Target, DNA-directed RNA polymerase subunit H from Archaea (possibly one domain of it), numbered from its first residue: MMGHQWVPKHRLMKEDEVLALLAKYGIRKNQLPKMLDGDPMAMLVGAKPGDVIEITRVRETSGENKYYRVVVRSLME
Starting nanobody, numbered straight through from its first residue: EVQLLESGGGLVQAGDSLRLSCAASGRTSGILNVGWFRQAPGKEREFVAAIRWSDGSSYYADSVKGRFTISRDNAKNTVYLQMNSLKPEDTAIYYCAAYVLDSGSGGGNRGGELYWGQGTQVTVSS

Computed backbone of the complex, before any changes:
Amino acid sequence: MMGHQWVPKHRLMKEDEVLALLAKYGIRKNQLPKMLDGDPMAMLVGAKPGDVIEITRVRETSGENKYYRVVVRSLME
Amino acid sequence: EVQLLESGGGLVQAGDSLRLSCAASGRTSGILNVGWFRQAPGKEREFVAAIRWSDGSSYYADSVKGRFTISRDNAKNTVYLQMNSLKPEDTAIYYCAAYVLDSGSGGGNRGGELYWGQGTQVTVSS
């Protein structure tokens, strides 16, 4: 495909979706990988500390994969 | 949903100016923020600038501060990136991105989705 660019999709999750995710995996929110609230993607989507961002990557061999990050406050940024 | 169409890219010489446009259509009432990103061959996507839809607050990457200006036209649902004093290092595909709240997001239930345009090529020759 001419001009193909892989760009992962970022989505700010609704509160009830976050609760369902945590229940499904049996984890707490603070066990998710982190993203700083000063990260440009967090700023673009308007995420605040405590919000969870769903990142979707599509790979030709493995299909669609979803990753989750909890936004945390930057100390000095 | 929301569709984004970038335009205004082209081939220019160092020191020239260029204005990119990002026209939004569809359910534009849900747009919260709009931003510009760029990607040069062999490099990762780089943040350029973003603007809050509601009040026009803007912010910029350090590499473009003072040279680029993001703005919006409420009546046209369009965001602009005015690029002045262009350098060969600014050569990239420029992408518009819009963060849009989900249509059922009444009350305190927050959620939304990021939409991307197809990109427009900017090439700055020395």
Everything said here about structure and binding was computed by a model; none of it was measured at the bench.

The first mutant, S105F/R110H/G111D, was made directly on the starting nanobody, and all three positions lay in CDR3. Ser105 was small and polar, Arg110 carried a positive charge, and Gly111 had no side chain. The model gave no dependable placement for the parent on the target, so what these residues touched was unknown. With S105F/R110H/G111D in place, the target was predicted to be engaged worse than by the parent. The mutant was not placed dependably either, so the contacts could not say whether the new aromatic ring, the loss of the arginine or the added acid was responsible. The starting nanobody remained the parent.

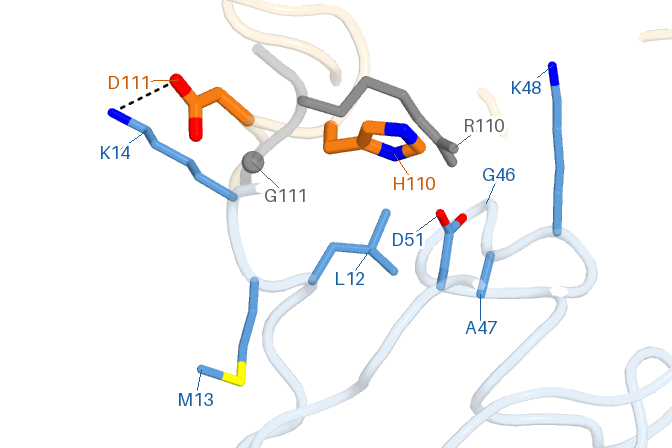
Close-up of R110H and G111D, with the old side chains in gray, the new ones in orange and target residues, including Leu12, Lys14 and Asp51, in blue. Dashes in these pictures mark polar contacts in a single prediction; the description keeps to bonds found in a majority of the models.

The next mutant, N33K/N109F/G111E, returned to the starting nanobody. Asn33 sat in CDR1, while Asn109 and Gly111 were in CDR3; none had a trustworthy contact in the parent. The changes put a positive charge in CDR1, and an aromatic ring and a negative charge in CDR3. N33K/N109F/G111E was expected to weaken binding. No reliable pose emerged for the mutant, and with three changes made together the loss could not be assigned to any one of them. The parent was unchanged.

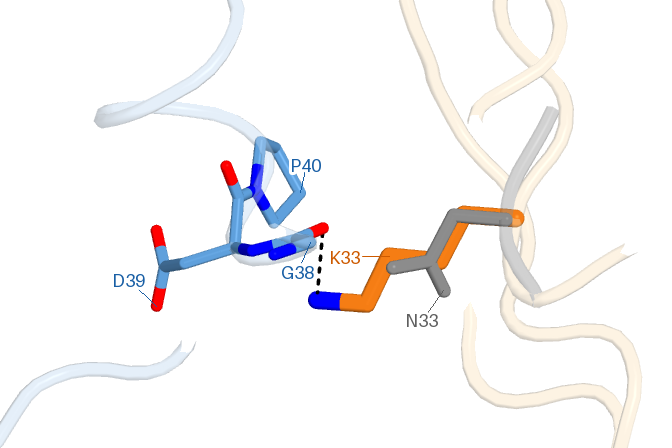
Close-up of N33K, with the old binder laid onto the new pose and target residues Gly38, Asp39 and Pro40 drawn.

G35Y altered a single position at the end of CDR1, again on the starting nanobody. Gly35 had no side chain and no dependable contact with the target; tyrosine brought a large aromatic ring with a polar hydroxyl. As far as binding the target went, G35Y was predicted to be detrimental. The new tyrosine had no reliable contact to examine. Its bulk, at a position that had held only glycine, may have been the problem, though the model did not show how. Gly35 was kept.

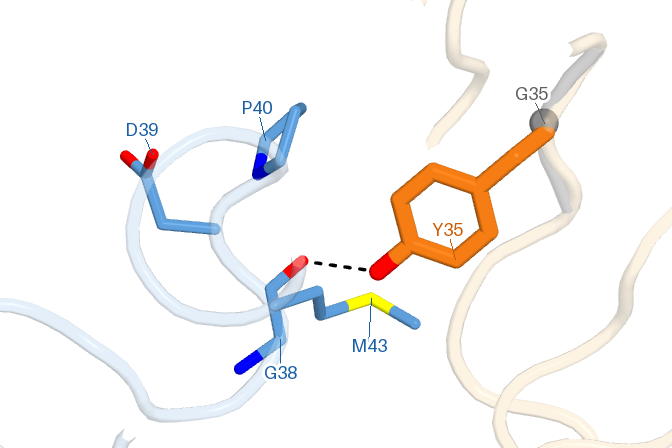
Close-up of G35Y, with the old binder laid onto the new pose and target residues Gly38, Asp39, Pro40 and Met43 drawn.

Y59E/D102E/G112I combined one mutation in CDR2 with two in CDR3. Tyr59 was aromatic, with a hydroxyl able to hydrogen-bond, and became a charged acid. Asp102 became a slightly longer acid, and Gly112 gained a branched, greasy side chain. Where the three old residues sat against the target was still unresolved. After Y59E/D102E/G112I, the binder was predicted to hold on to the target more loosely than the parent did. No dependable new contacts appeared, so the cause remained open, although D102E at least preserved the charge. None of the three mutations was carried forward.

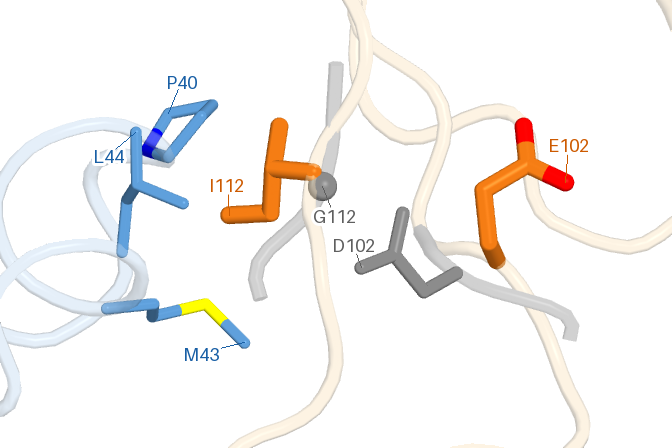
Close-up of D102E and G112I, with the old binder laid onto the new pose and target residues Pro40, Met43 and Leu44 drawn.

G112Y tested Gly112 of CDR3 alone, still on the starting nanobody. The glycine had no side chain to offer the target, and its surroundings were not reliably modelled; tyrosine would add a large, partly polar ring. With G112Y in place, the target was predicted to be engaged worse than by the parent. No trustworthy contact was seen for the tyrosine. Since nothing else had changed, the loss belonged to this substitution, and a poor tolerance of bulk was one plausible reading. Glycine stayed at 112.

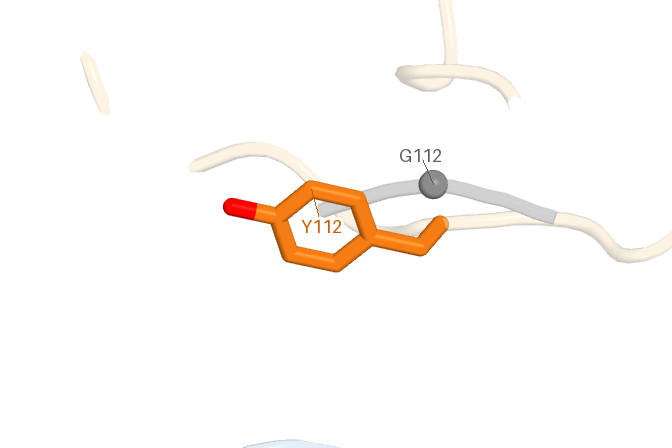
Close-up of G112Y, with the old binder laid onto the new pose and no target residue close enough to be drawn.

L32F/R110K/L114I changed one residue in CDR1 and two in CDR3. Leu32 and Leu114 were both greasy, and Arg110 was positively charged; none had a dependable contact in the parent. The replacements were conservative, keeping two nonpolar side chains and one positive charge. L32F/R110K/L114I was expected to improve binding. The mutant now had a usable pose. Phe32 lay against the target's Val45 and Gly46, Ile114 nestled among His10, Leu44 and Val45, and Lys110 rested on Leu12 and Lys14 while forming a salt bridge with Asp51. Matching nonpolar groups with nonpolar groups, and a base with an acid, probably helped, but the trial did not separate the three contributions. All three mutations were carried forward in the new parent.

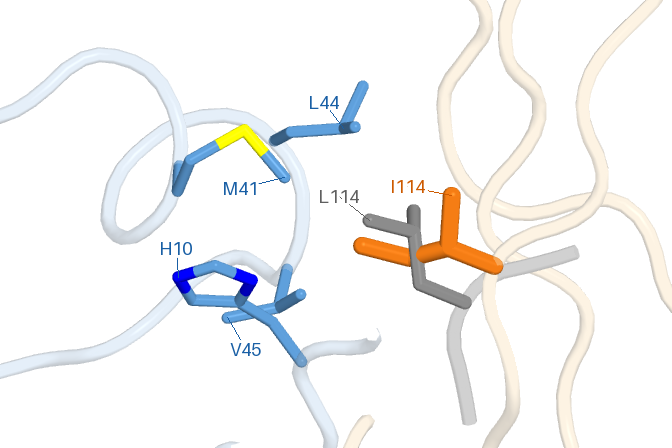
Close-up of L114I, with target residues His10, Met41, Leu44 and Val45 drawn.

Y59F/Y99R/G112E was built on that new parent. In CDR2, Tyr59 lay against the target's Met43, and its side chain hydrogen-bonded to the backbone of Met43 and Leu44. In CDR3, Tyr99 covered Leu44 and Val45, while Gly112 made only slight contact with Arg11. As far as binding the target went, Y59F/Y99R/G112E was predicted to be severely detrimental. The dependable pose was gone. Phenylalanine lacks the hydroxyl that tyrosine could use for hydrogen bonds, and arginine brought charge to a nonpolar patch; either could have contributed, but the combination did not say which mattered. The parent stood.

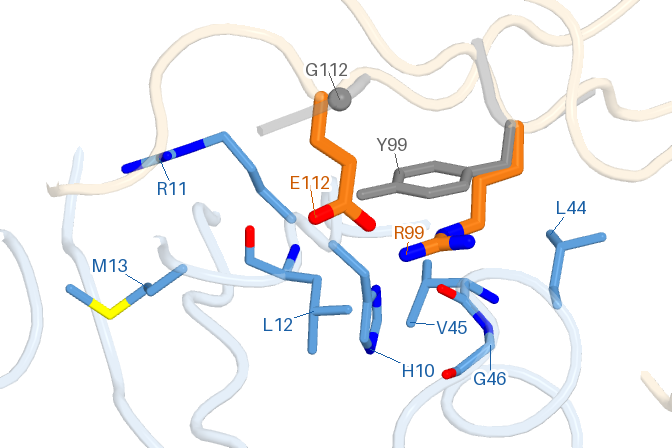
Close-up of Y99R and G112E, with the variant laid onto the earlier design's pose and target residues including His10, Arg11, Leu44 and Val45 drawn.

N109F changed one CDR3 residue of the parent. Asn109 rested on the target's Leu12, and its side chain hydrogen-bonded to the backbone of Gly46. After N109F, the binder was predicted to hold on to the target more loosely than the parent did. The phenylalanine had no reliable contacts. Its side chain cannot form the hydrogen bond that asparagine made, which probably accounted for at least part of the loss. Asn109 was retained.

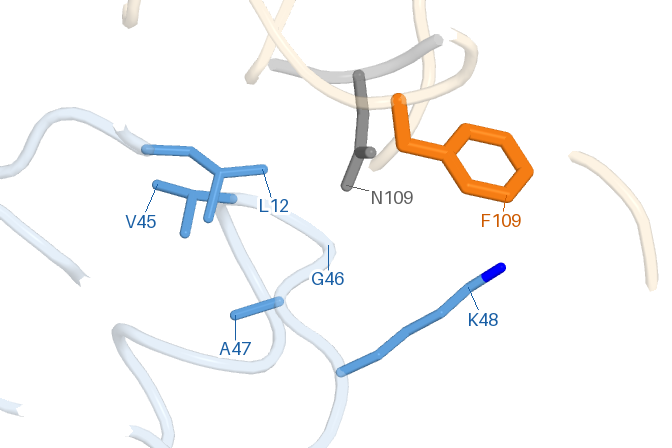
Close-up of N109F, with target residues Leu12, Val45, Gly46, Ala47 and Lys48 drawn.

K110V took the charge from one of the CDR3 residues introduced earlier. In the parent, Lys110 lay along the target's Leu12 and Lys14 and made a salt bridge with Asp51. With K110V in place, the target was predicted to be engaged worse than by the parent. Valine retained only a slight contact with Lys14. Elsewhere, the side chain of Tyr99 gained a hydrogen bond to the backbone of Leu12, and Asn109 gained one to Asp51, but these evidently did not compensate. An uncharged valine cannot replace the salt bridge, the likeliest reason for the drop. Lys110 stayed.

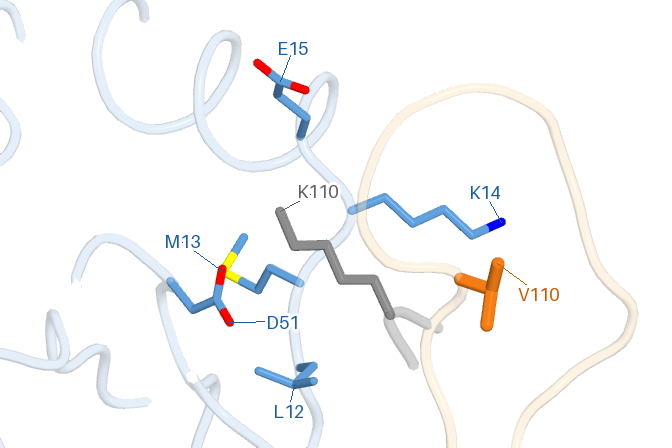
Close-up of K110V, with target residues Leu12, Met13, Lys14, Glu15 and Asp51 drawn.

K110L tried a longer nonpolar side chain at the same position. The lysine it replaced had the same contacts as before: Leu12, Lys14 and the salt bridge with Asp51. K110L was expected to weaken binding. Leucine could not be placed dependably against the target. Like valine, it carries no charge to pair with Asp51, so the two mutants together suggested that greasy character alone was not enough here. Lysine was kept once more.

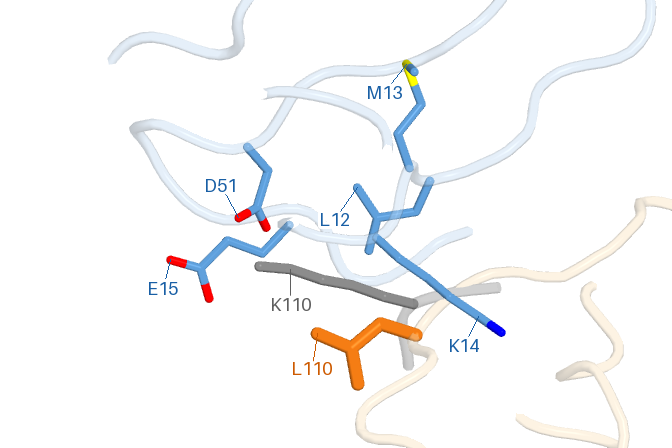
Close-up of K110L, with the variant laid onto the earlier design's pose and target residues Leu12, Met13, Lys14, Glu15 and Asp51 drawn.

S57N exchanged one small polar residue for a somewhat larger one in CDR2. Ser57 had no steady contact with the target in the parent. As far as binding the target went, S57N was predicted to be neutral. Asn57 made no steady contact either. Nearby, the side chain of Tyr59 lost its hydrogen bond to the backbone of Met43, apparently at little cost. A position away from the interface would be expected to matter little. The mutation was not carried forward.

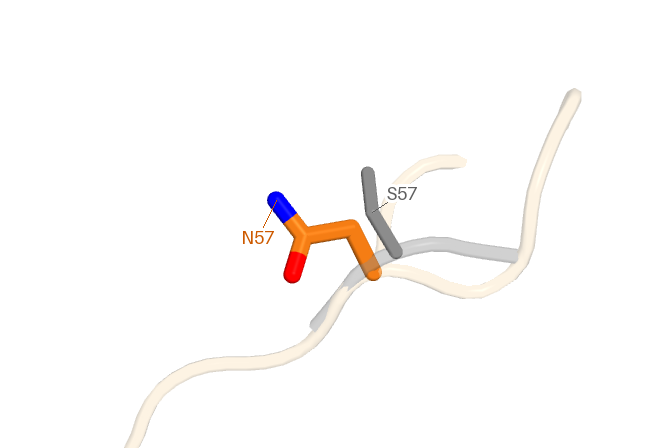
Close-up of S57N, with no target residue close enough to be drawn.

F32W/G112A/I114L returned to three positions seen before. Phe32 in CDR1 lay against the target's Val45 and Gly46. In CDR3, Gly112 only grazed Arg11, and Ile114 was in contact with His10, Leu44 and Val45. After F32W/G112A/I114L, the binder was predicted to hold on to the target more loosely than the parent did. None of the new residues had a dependable contact. Each change was modest in character, and the model gave no clear reason for the loss or any means of dividing it. The parent kept all three original residues.

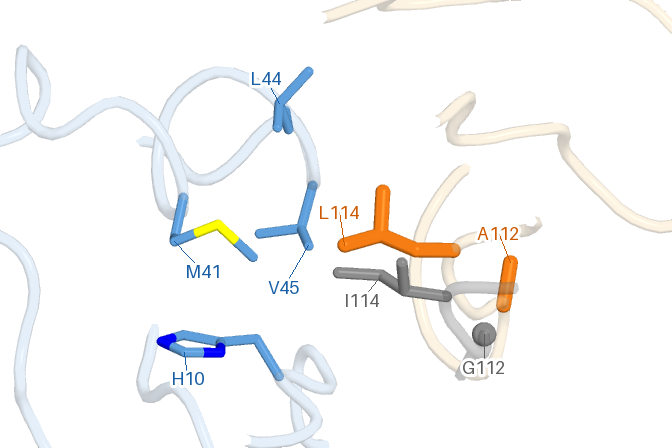
Close-up of G112A and I114L, with target residues His10, Met41, Leu44 and Val45 drawn.

Y99R isolated one of the mutations from the earlier CDR2 and CDR3 combination. Tyr99, in CDR3, covered the target's Leu44 and Val45 in the parent. With Y99R in place, the target was predicted to be engaged far worse than by the parent. The arginine had no reliable contact. Its charge was probably poorly suited to a nonpolar patch. The change was enough by itself to cause a large predicted loss, so the earlier result gave no firm evidence against Y59F or G112E. Tyr99 remained in the parent.

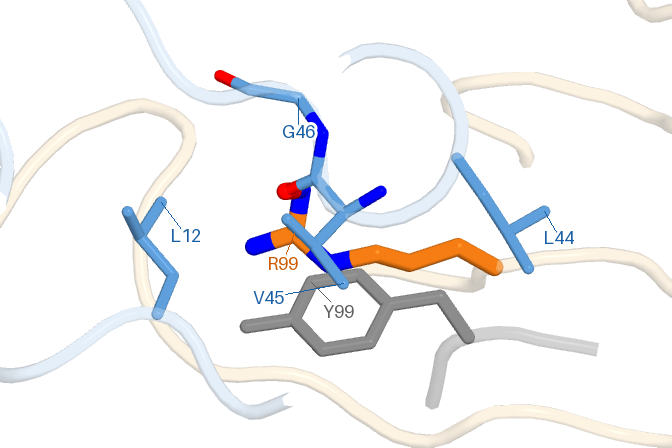
Close-up of Y99R, with target residues Leu12, Leu44, Val45 and Gly46 drawn.

N33T/N109W/G111L spanned CDR1 and CDR3. The side chain of Asn33 hydrogen-bonded to the backbone of the target's Met43 and Leu44 and also lay against Leu44. Asn109 touched Leu12 and reached the backbone of Gly46 with a side-chain hydrogen bond, while Gly111 was only marginally close to Leu12 and Lys14. N33T/N109W/G111L was expected to weaken binding greatly. No trustworthy contacts remained at the three positions. Replacing two asparagines that supplied hydrogen bonds was a likely contributor, but the added leucine could not be excluded. The parent was unchanged.

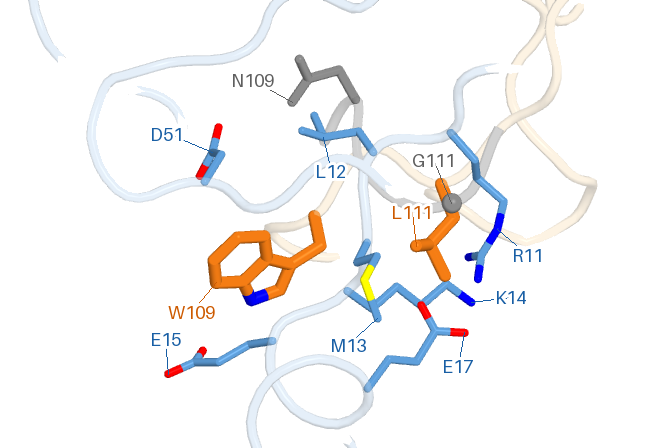
Close-up of N109W and G111L, with the variant laid onto the earlier design's pose and target residues including Leu12, Lys14, Glu15 and Asp51 drawn.

I114L tested on its own a mutation already seen in company. Ile114, in CDR3, touched the target's His10, Leu44 and Val45. As far as binding the target went, I114L was predicted to be neutral. Leucine kept its contacts with His10 and Leu44 but lost Val45. Tyr59 also lost its side-chain hydrogen bond to the backbone of Met43, and Tyr99 its contact with Leu44. The two side chains are similarly greasy, which probably explained the near-equal result. It also made I114L an unlikely sole cause of the earlier triple mutant's loss. Isoleucine stayed in the parent.

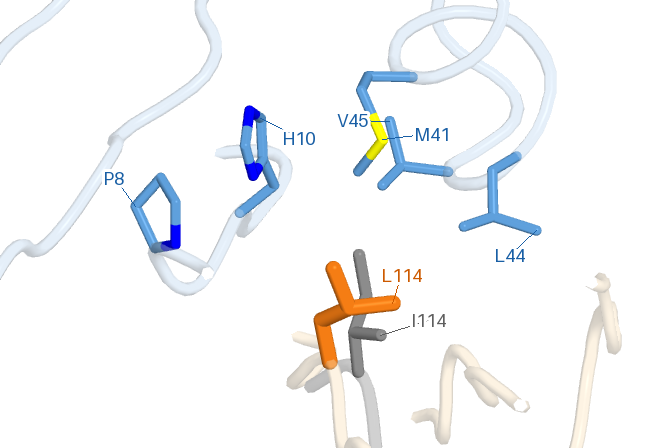
Close-up of I114L, with target residues Pro8, His10, Met41, Leu44 and Val45 drawn.

Y99I placed a nonpolar, branched side chain where Tyr99 covered the target's Leu44 and Val45. After Y99I, the binder was predicted to hold on to the target far more loosely than the parent did. The isoleucine had no dependable contact. Charge could not be the whole explanation at this position, since a greasy residue also failed in the model; the contacts did not reveal what else was at work. Tyr99 was retained.

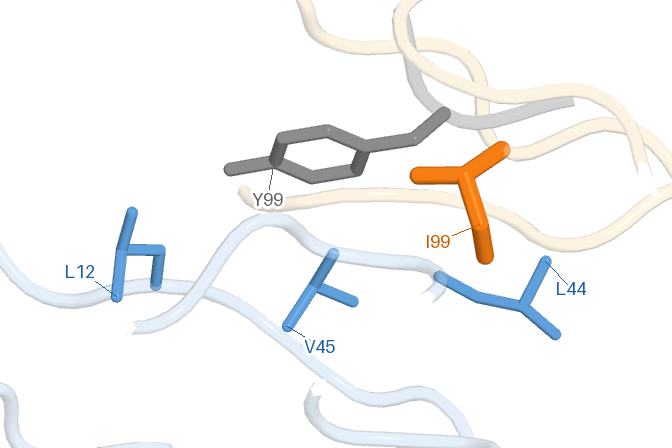
Close-up of Y99I, with target residues Leu12, Leu44 and Val45 drawn.

Y99G removed the side chain at that position altogether. The tyrosine's contacts with the target's Leu44 and Val45 were again what stood to be lost. With Y99G in place, the target was predicted to be engaged far better than by the parent. Gly99 only skimmed Leu44 and Val45, but Phe47 in the framework gained contact with Met43, Leu101 with Val45, and Asp102 with Lys14. In exchange, the side-chain hydrogen bonds from Asn33 to the backbone of Leu44, and from Tyr59 to the backbone of Met43 and Leu44, disappeared. Removing bulk may have let neighboring residues approach, an inference consistent with the new contacts. Y99G joined the three mutations already carried.

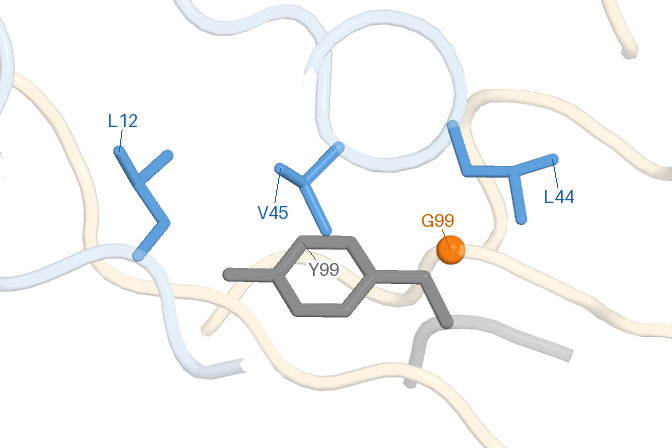
Close-up of Y99G, with target residues Leu12, Leu44 and Val45 drawn.

The overall best design was therefore L32F/Y99G/R110K/L114I, predicted to bind far better than the starting nanobody, with a pose in which the model had moderate confidence: EVQLLESGGGLVQAGDSLRLSCAASGRTSGIFNVGWFRQAPGKEREFVAAIRWSDGSSYYADSVKGRFTISRDNAKNTVYLQMNSLKPEDTAIYYCAAGVLDSGSGGGNKGGEIYWGQGTQVTVSS

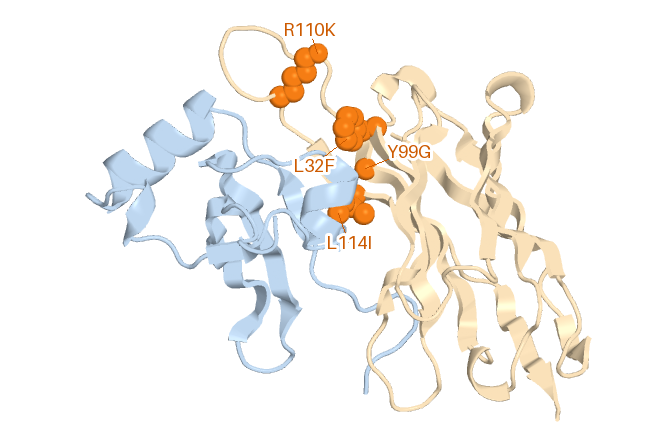
The whole final complex, with the target in pale blue, the binder in pale orange and the side chains that differ from the start shown as orange spheres.

The predictions favor a binder that covers the target's nonpolar surface around Pro40, Met41, Met43, Leu44 and Val45. In the final model, Phe32, Leu101 and Ile114 did this from the loops, joined by Phe37, Phe47 and Trp116 from the framework. Position 114 wants a greasy side chain, and isoleucine and leucine served about equally well.

Polar and charged groups are favored around that patch. Asn109 deserves to be kept: phenylalanine alone weakened predicted binding, and tryptophan did no better in combination. In the final model, its side chain hydrogen-bonded to the backbone of Met13 and Glu15. Asn33 hydrogen-bonded to the backbone of Met43, though its replacements were never tested alone. Glu113 formed a salt bridge with the target's Lys9. Lysine at 110 was preferred to valine or leucine while it paired with Asp51; it was not among the contacts of the final pose, so its value there is less certain.

Small residues matter too. Position 99 favored glycine over tyrosine, and arginine and isoleucine there are best avoided. Gly35 and Gly112 should stay, as tyrosine was unfavorable at each; in the final model, the backbone of Gly112 hydrogen-bonded to that of Leu12. Larger residues at 111 appeared only in losing combinations, which is a reason for caution rather than proof.